# Side-chain requirements of an antibody Fv directed at a TfoX C-terminal domain protein

The target was a bacterial protein containing a TfoX C-terminal domain. Its site was largely helical, combining a leucine-rich hydrophobic surface with several charged side chains. All structures and outcomes described here were computational predictions, and none was measured in the laboratory.

Target sequence: MKPVNDLSQLRNLGAKSAEMLAKVGICTAQDLRQLGAVQAYLRVIESGSKPSLNLLWAIEGALTDRDWRDIAQDEALPLLLAVEDAQKPIS

Starting Fv: VH: QITLKESGPTLVKPTQTLTLTCTFSGFSLSTTGGVVSWIRQPPGKALEWLALISYEDFTDNNPSLKSRLTVTKDTSKNQVVLTMTNMDPVDTATYYCARLQSGEDGMYWGQGTLVTVSS VL: DIQMTQSPSSLSTSVGDRVTITCRASQGISNRLAWYQQKPGKAPKLLIYEASNLQSGVASRFSGSGSGTDFTFTISSLQPEDVATYFCQQRYRNPPTFGQGTKLEIK

Backbone model:
């Protein structure tokens, strides 16, 4: 089991969030920063987990040093659109 | 494939509450990535975004109308419901529901329903 | 809210002419801008997304450009069927606000 304490020390992220991310190979702040919030959230969903939108807000907030509630209030639309765009097949 | 249709009253008296239903197909708000918006257009005027609702009941309302708007959904019926309180003649408009999407899909629109507010 | 200022508010010109409509955002919105065409009694139709990308099935005479705060929509050679009102919309932040529209008519 990979350690989850590094991610759980980030703003907005707790043990449950860190565990879901670790299951998809996202174990460090650097891993999370390289992927970004949208891709990290999608990998958790694609693994069969059922995270809430709070995970998406929490990751973006962690990467930008903002409270997840502020992300949900101000940035939800562009993040929701980015999630949908990233799910589209490439043709 | 994606369709949306607005239904509800076409005439409302001032002070009454408007309830509009958006029935859609080709997507679900019970899965990731579903966002439905309500938008209105007064005759001859600009489009005004009212509210959105997404999967997991995330909602956001236009701040200028926030106290008057409620958006709910029934995912089993593929429906979104807009409730707008204390209607006034200035609220006369065509009301649309729409599936908000990114990139080349943009937005899928319902046909719209004209709601007239008059005594 | 991000305000979208569109100009001109109306335009009357001839078939075959080049049409230019501008849209200015009250703050930077990157390329998160769409252009719509709306004919009377109809819902808007998407023409351009992400400032410059032509929507599938839309005629090649339509184009868009810009980023940041200043955006331009162009019809290279006006056709009779292009009589409509045109709107920009930003998708950068909630609420996704619209321009006031440009009513395009033929002389």
């Amino acid at each position: 089991m990979k350690p989850v304490n590094d991610l759980s020390q980030l703003r907005n992220l707790g043990a449950k969030s860190a565990e879901m991310l670790a299951k998809v190979g996202i174990c460090t702040a650097q891993d999370l920063r390289q992927l970004g919030a949208v891709q990290a959230y999608l990998r958790v969903i694609e693994s069969g987990s059922k995270p809430s939108l709070n995970l998406l807000w929490a990751i973006e907030g962690a990467l930008t040093d903002r409270d997840w509630r502020d992300i949900a209030q101000d940035e939800a639309l562009p993040l929701l659109l980015a999630v949908e765009d990233a799910q589209k097949p490439i043709s | 494939q994606i369709t949306l249709k607005e239904s509800g009253p076409t005439l409302v008296k001032p002070t009454q509450t408007l309830t509009l239903t958006c029935t859609f197909s080709g997507f679900s708000l019970s899965t990731t990535g579903g966002v439905v918006s309500w938008i209105r257009q007064p005759p001859g005027k600009a489009l005004e975004w009212l509210a959105l609702i997404s999967y997991e009941d995330f909602t956001d309302n236009n701040p200028s109308l926030k106290s008057r708007l409620t958006v709910t959904k029934d995912t089993s019926k593929n429906q979104v419901v807009l409730t707008m309180t204390n209607m006034d003649p200035v609220d006369t408009a065509t009301y649309y529901c729409a599936r908000l999407q990114s990139g080349e899909d943009g937005m899928y629109w319902g046909q719209g329903t004209l709601v007239t507010v008059s005594s | 809210d991000i305000q979208m200022t569109q100009s001109p508010s109306s335009l009357s010109t001839s078939v075959g002419d080049r049409v230019t409509i501008t849209c200015r955002a009250s703050q930077g919105i990157s390329n998160r801008l769409a252009w719509y065409q709306q004919k009377p009694g109809k819902a808007p139709k998407l023409l351009i997304y992400e400032a410059s990308n032509l929507q599938s099935g839309v005629a090649s005479r339509f184009s868009g450009s810009g980023s940041g705060t200043d955006f331009t929509f162009t019809i290279s050679s006006l056709q009779p069927e292009d009589v409509a009102t045109y709107f920009c919309q930003q998708r950068y932040r909630n609420p996704p606000t619209f321009g006031q529209g440009t009513k395009l008519e033929i002389k």

Residues were numbered sequentially along each chain, without an antibody numbering scheme. Binder residues carry the prefix VH or VL, and all others belong to the target. Each mutant was made from, and compared with, the best design up to that point, termed the current lead.

## The VH loops at the leucine-rich surface

The first mutant carried alanine in place of VH Ser54, a CDR-H2 residue that rested against target Leu80. The mutation made no appreciable difference to predicted binding and was not kept. Alanine only grazed Leu80, and the serine hydroxyl appeared dispensable.

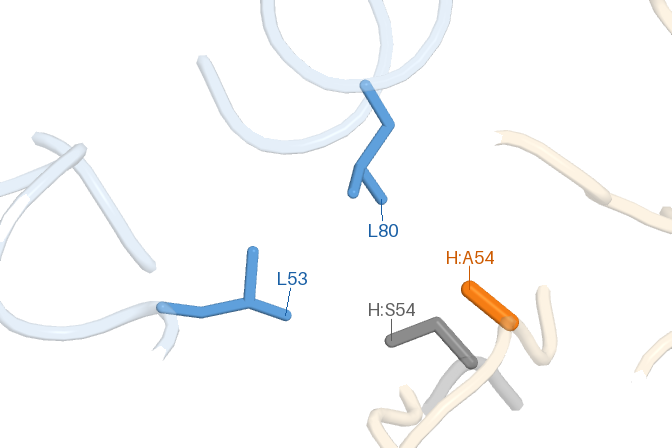
Alanine (orange) in place of VH Ser54 (gray), with target Leu53 and Leu80 in blue. Each close-up shows one of several predicted models, with close polar atoms joined by dashes; the text goes by what most predictions agree on, which may be fewer bonds.

In CDR-H3, isoleucine was tried in place of VH Leu100, which made marginal contact with target Leu77, Leu81 and Glu84. The prediction was that binding would be essentially untouched, and leucine stayed. Isoleucine packed more closely against Leu77 and Leu81, but the closer fit brought no evident advantage.

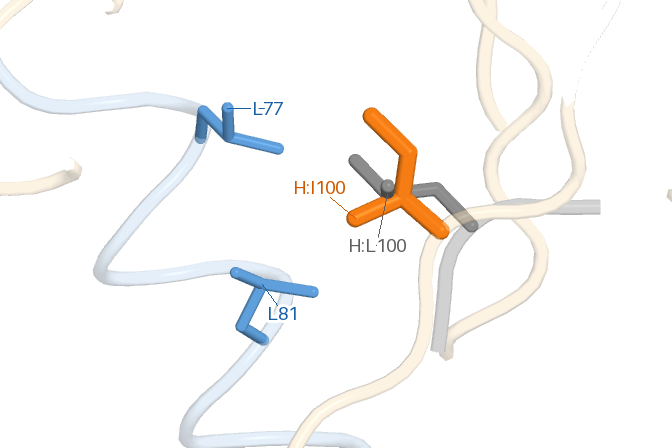
Isoleucine in place of VH Leu100, beside target Leu77 and Leu81.

The next mutant had leucine in place of VH Phe58, whose ring extended from CDR-H2 to target Leu53, Trp57, Ala72, Ala76 and Leu80. This variant was predicted to bind worse and was discarded. It could not be placed reliably on the target, so its contacts were unknown. Leucine, although hydrophobic, probably lacked the broad, flat surface needed to cover this patch.

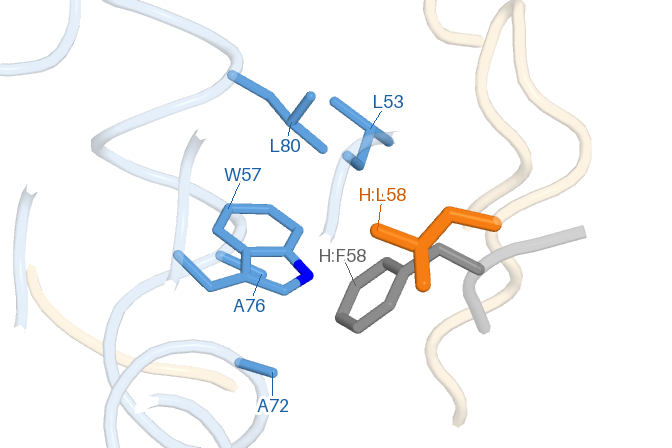
Leucine in place of VH Phe58, with target Leu53, Trp57, Ala72, Ala76 and Leu80.

Glycine was then put in place of VH Ser102, a CDR-H3 residue lying against target Leu81. Predicted engagement of the target waned, and serine was retained. No dependable binding geometry emerged. Removing the side chain may have cost the Leu81 contact, made the loop more flexible, or both.

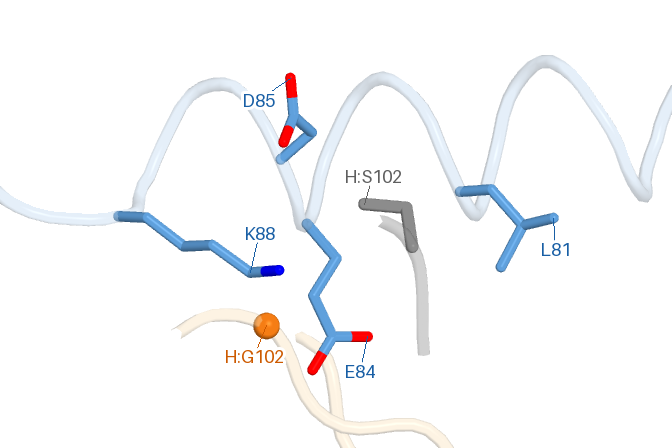
Glycine in place of VH Ser102, laid onto the earlier design's pose, with target Leu81, Glu84, Asp85 and Lys88.

## CDR-H1 and CDR-H2

In CDR-H1, isoleucine was introduced in place of VH Thr32, which brushed target Tyr41, Ile45, Val83 and Gln87. With isoleucine present, the target was predicted to be engaged about as well as by the current lead, which remained the starting design. The new side chain settled against Ile45 and Gln87, suggesting that there was room for a little more hydrophobic bulk but little to gain from it.

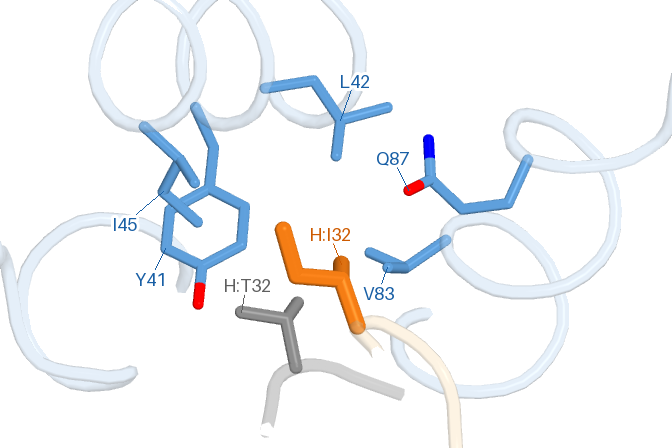
Isoleucine in place of VH Thr32, with target Tyr41, Leu42, Ile45, Val83 and Gln87.

Another mutant carried aspartate in place of VH Glu56, a CDR-H2 residue that touched target Ser52 and hydrogen-bonded to the backbone of Leu53. Its effect was to boost predicted binding, and it became the current lead. Aspartate preserved the hydrogen bond and also packed against Leu53. Being one methylene shorter, it plausibly drew the loop closer and gave up less conformational freedom in making the same bond.

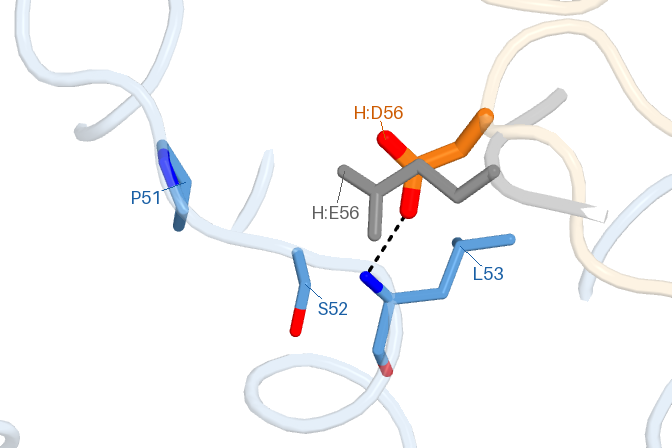
Aspartate in place of VH Glu56, beside target Pro51, Ser52 and Leu53.

On this new background, leucine was again put in place of VH Phe58, which now contacted target Leu53, Trp57 and Ala76. The mutation severely impaired predicted binding and was rejected. The modelled complex was again too uncertain to interpret, but a loss on both backgrounds supported the inference that this patch needed the aromatic ring.

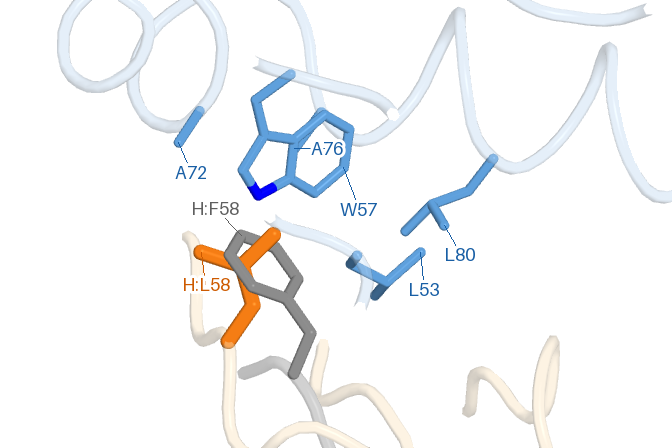
Leucine in place of VH Phe58, shown against target Leu53, Trp57, Ala72, Ala76 and Leu80.

Tryptophan was next tried in place of VH Thr32, which lay against target Gln87 in the current lead. With this change, binding was expected to be greatly compromised, so threonine stayed. The mutant had no trustworthy placement on the target. Since isoleucine had been tolerated earlier, the size and rigidity of the indole were likelier causes than the loss of the hydroxyl.

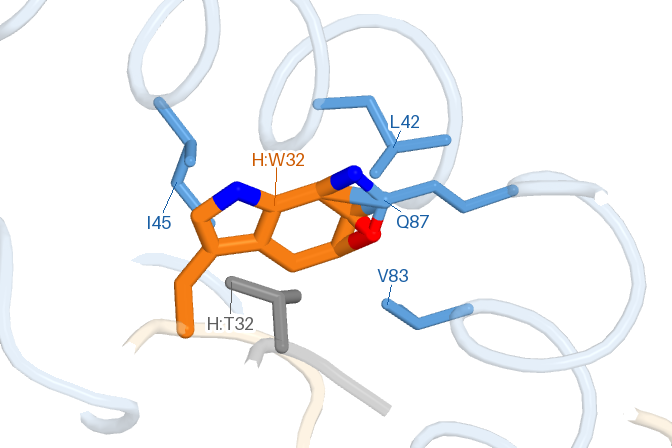
Tryptophan in place of VH Thr32, with target Leu42, Ile45, Val83 and Gln87.

Alanine in place of VH Ser54 then recurred, this time alongside VH Asp56, with the serine still resting on target Leu80. The variant was predicted to bind better and became the current lead. Alanine now sat against Leu80, which it had only grazed before. A methyl group suits a leucine neighbour and avoids burying a hydroxyl, and the earlier neutral result suggested that this benefit depended on how VH Asp56 positioned the loop.

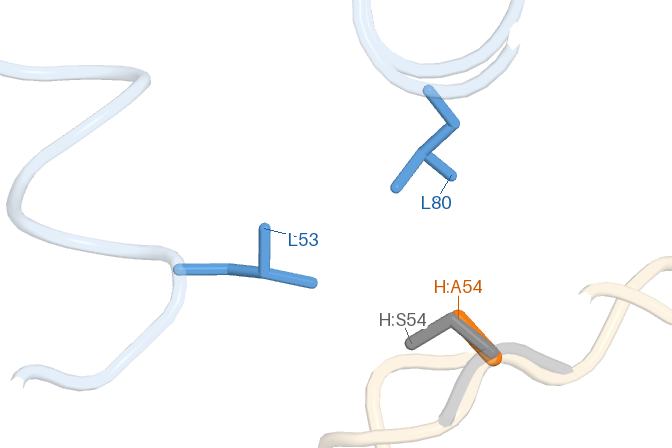
Alanine in place of VH Ser54, near target Leu53 and Leu80.

At the adjacent position, leucine was put in place of VH Tyr55, which hydrogen-bonded to target Tyr41 and leaned on Leu53. Computed engagement fell sharply, and the mutation was dropped. No reliable arrangement of the complex was obtained. Leucine offered neither the hydroxyl nor the ring, and either loss could have been responsible.

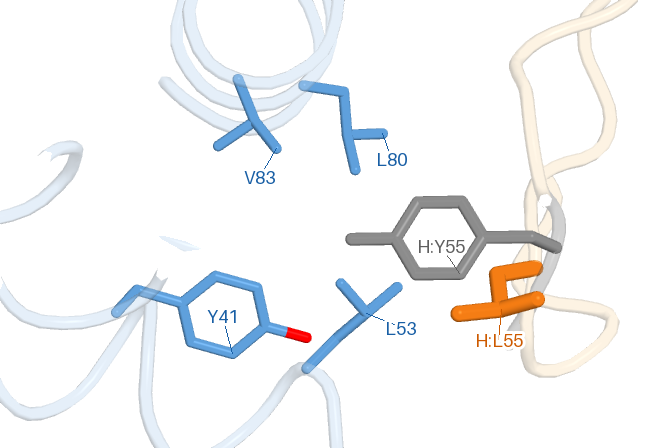
Leucine in place of VH Tyr55, with target Tyr41, Leu53, Leu80 and Val83.

## CDR-H3 and the target's C-terminal helix

Arginine was introduced in place of VH Ser102, which at this stage both touched target Leu81 and hydrogen-bonded to its backbone. With arginine present, modelled engagement was about as good as that of the current lead, which was retained. Arginine lay along Leu81 and Asp85 without forming a salt bridge. Taken with the glycine result, this implied that having a side chain here mattered more than having the hydroxyl.

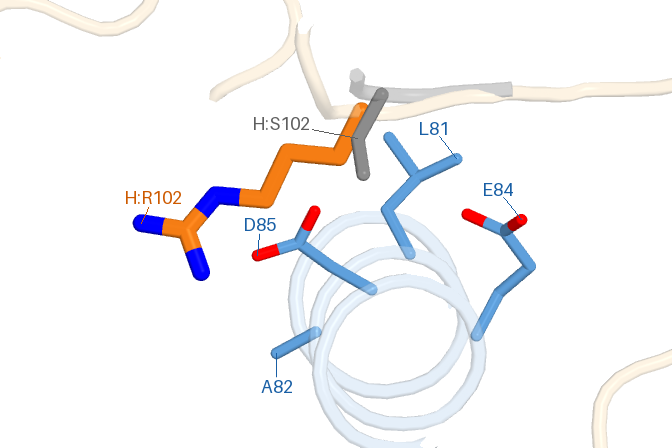
Arginine in place of VH Ser102, with target Leu81, Ala82, Glu84 and Asp85.

The following mutant had aspartate in place of VH Met107, a residue at the base of CDR-H3 with no persistent target contact. The mutation raised predicted binding and was carried forward. Aspartate made no stable contact either, but the interface shifted elsewhere. VH Arg99 gained packing against target Glu84, as did VL Asn94 against Asp74, while VH Phe58 lost contact with Leu80 and VL Arg91 with Leu81. An indirect effect on loop shape or VH–VL pairing was possible, although the contacts did not establish a cause.

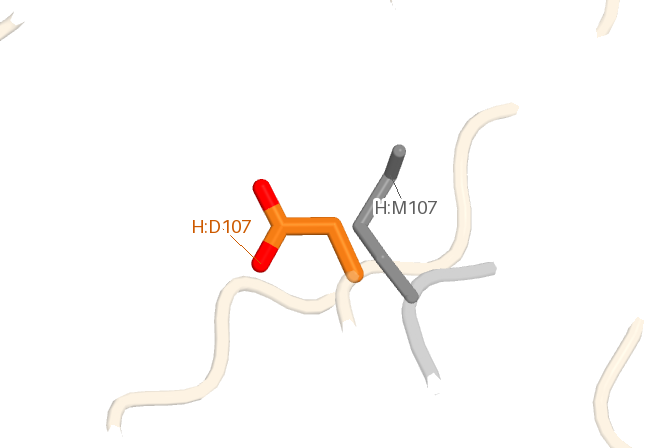
Aspartate in place of VH Met107, with no target residue near enough to be drawn.

Phenylalanine was then tried in place of VH Arg99, which packed against target Glu84 and formed a salt bridge with it. The mutation impaired predicted binding and was not kept. The ring found no lasting partner on the target. Elsewhere, VH Thr32 exchanged its packing on Gln87 for a hydrogen bond and reached Val83, the backbone of VH Ser102 hydrogen-bonded to Glu84, and VH Leu52 lost contact with Leu80. The new interactions apparently did not compensate for the missing charge pair.

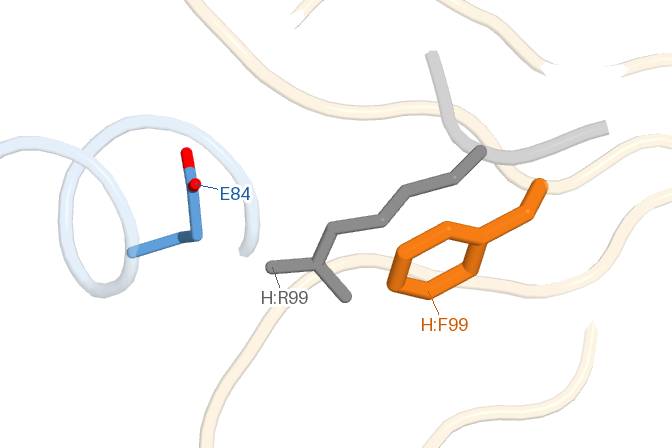
Phenylalanine in place of VH Arg99, beside target Glu84.

## CDR-H2 and CDR-L3 around target Ala72 to Leu77

In CDR-H2, alanine was put in place of VH Asp60, which lightly touched target Ala72, Gln73 and Ala76. The prediction was that binding would be improved, and this mutant became the current lead. Alanine had no consistent target contact, so direct packing did not explain the gain. Removing a carboxylate may have eased repulsion from the nearby Asp74 and Glu75, or spared the cost of partly desolvating an unpaired charge.

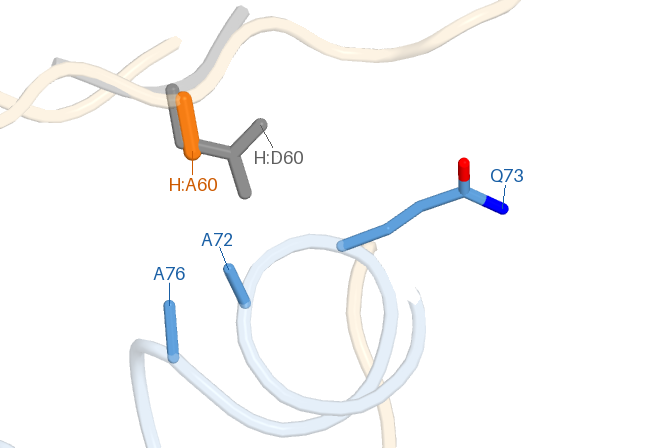
Alanine in place of VH Asp60, with target Ala72, Gln73 and Ala76.

In CDR-L3, threonine was tried in place of VL Asn94. The asparagine lay against target Asp74, shared a backbone-to-backbone hydrogen bond with it, and also bonded to the backbone of Leu77. The variant was predicted to bind about equally well, and asparagine was retained. Threonine kept these interactions and added a hydrogen bond to the backbone of Ala76, suggesting that either small polar residue could serve this stretch of main chain.

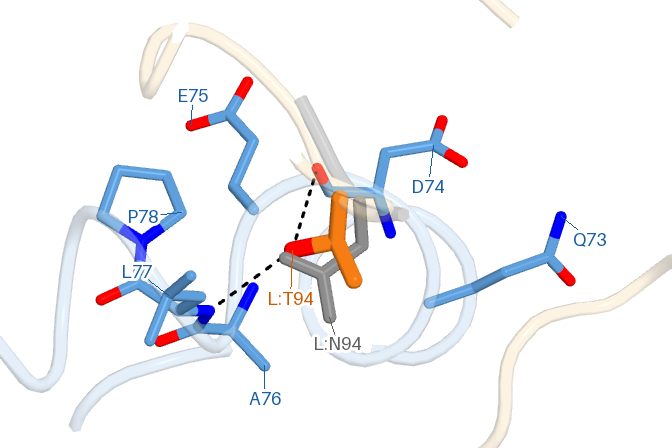
Threonine in place of VL Asn94, with target Gln73 through Pro78.

## The interface as a whole

The best design overall carried alanine in place of VH Ser54, aspartate in place of VH Glu56, alanine in place of VH Asp60 and aspartate in place of VH Met107. It was predicted to bind far better than the starting Fv, and its interface was modelled with confidence.

Final Fv: VH: QITLKESGPTLVKPTQTLTLTCTFSGFSLSTTGGVVSWIRQPPGKALEWLALIAYDDFTANNPSLKSRLTVTKDTSKNQVVLTMTNMDPVDTATYYCARLQSGEDGDYWGQGTLVTVSS VL: DIQMTQSPSSLSTSVGDRVTITCRASQGISNRLAWYQQKPGKAPKLLIYEASNLQSGVASRFSGSGSGTDFTFTISSLQPEDVATYFCQQRYRNPPTFGQGTKLEIK

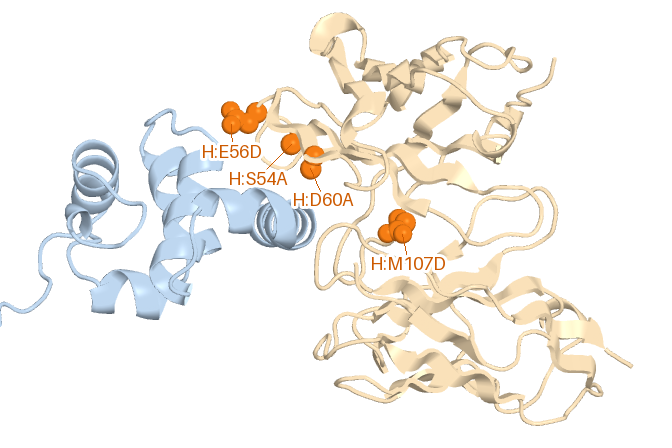
The whole final complex, with the target in pale blue, the binder in pale orange and the side chains that differ from the start as orange spheres.

The predictions favored a hydrophobic centre supported by specific polar contacts. The clearest requirements were an aromatic ring at VH position 58 for the patch around target Leu53 and Trp57, tyrosine at VH 55 for Tyr41, and arginine at VH 99 for Glu84. Aspartate suited VH 56 better than glutamate as a partner for the Leu53 backbone, and in its presence alanine was preferred at VH 54, against Leu80. VL 94 accepted either asparagine or threonine as a hydrogen-bonding residue. VH Val35, VH Leu52 and VL Pro96 together covered Leu77 and Leu80, while VH Asp105 paired with Lys88 and VL Arg93 with Glu75, although none of these positions was varied.

Away from direct contact, the predictions favored alanine at VH 60 and aspartate at VH 107, whereas extra packing from isoleucine at VH 32 or VH 100 brought no clear benefit. They argued against replacing either CDR-H2 aromatic residue with leucine, giving up the salt bridge to Glu84, introducing glycine at VH 102, or placing a side chain as bulky as tryptophan at VH 32.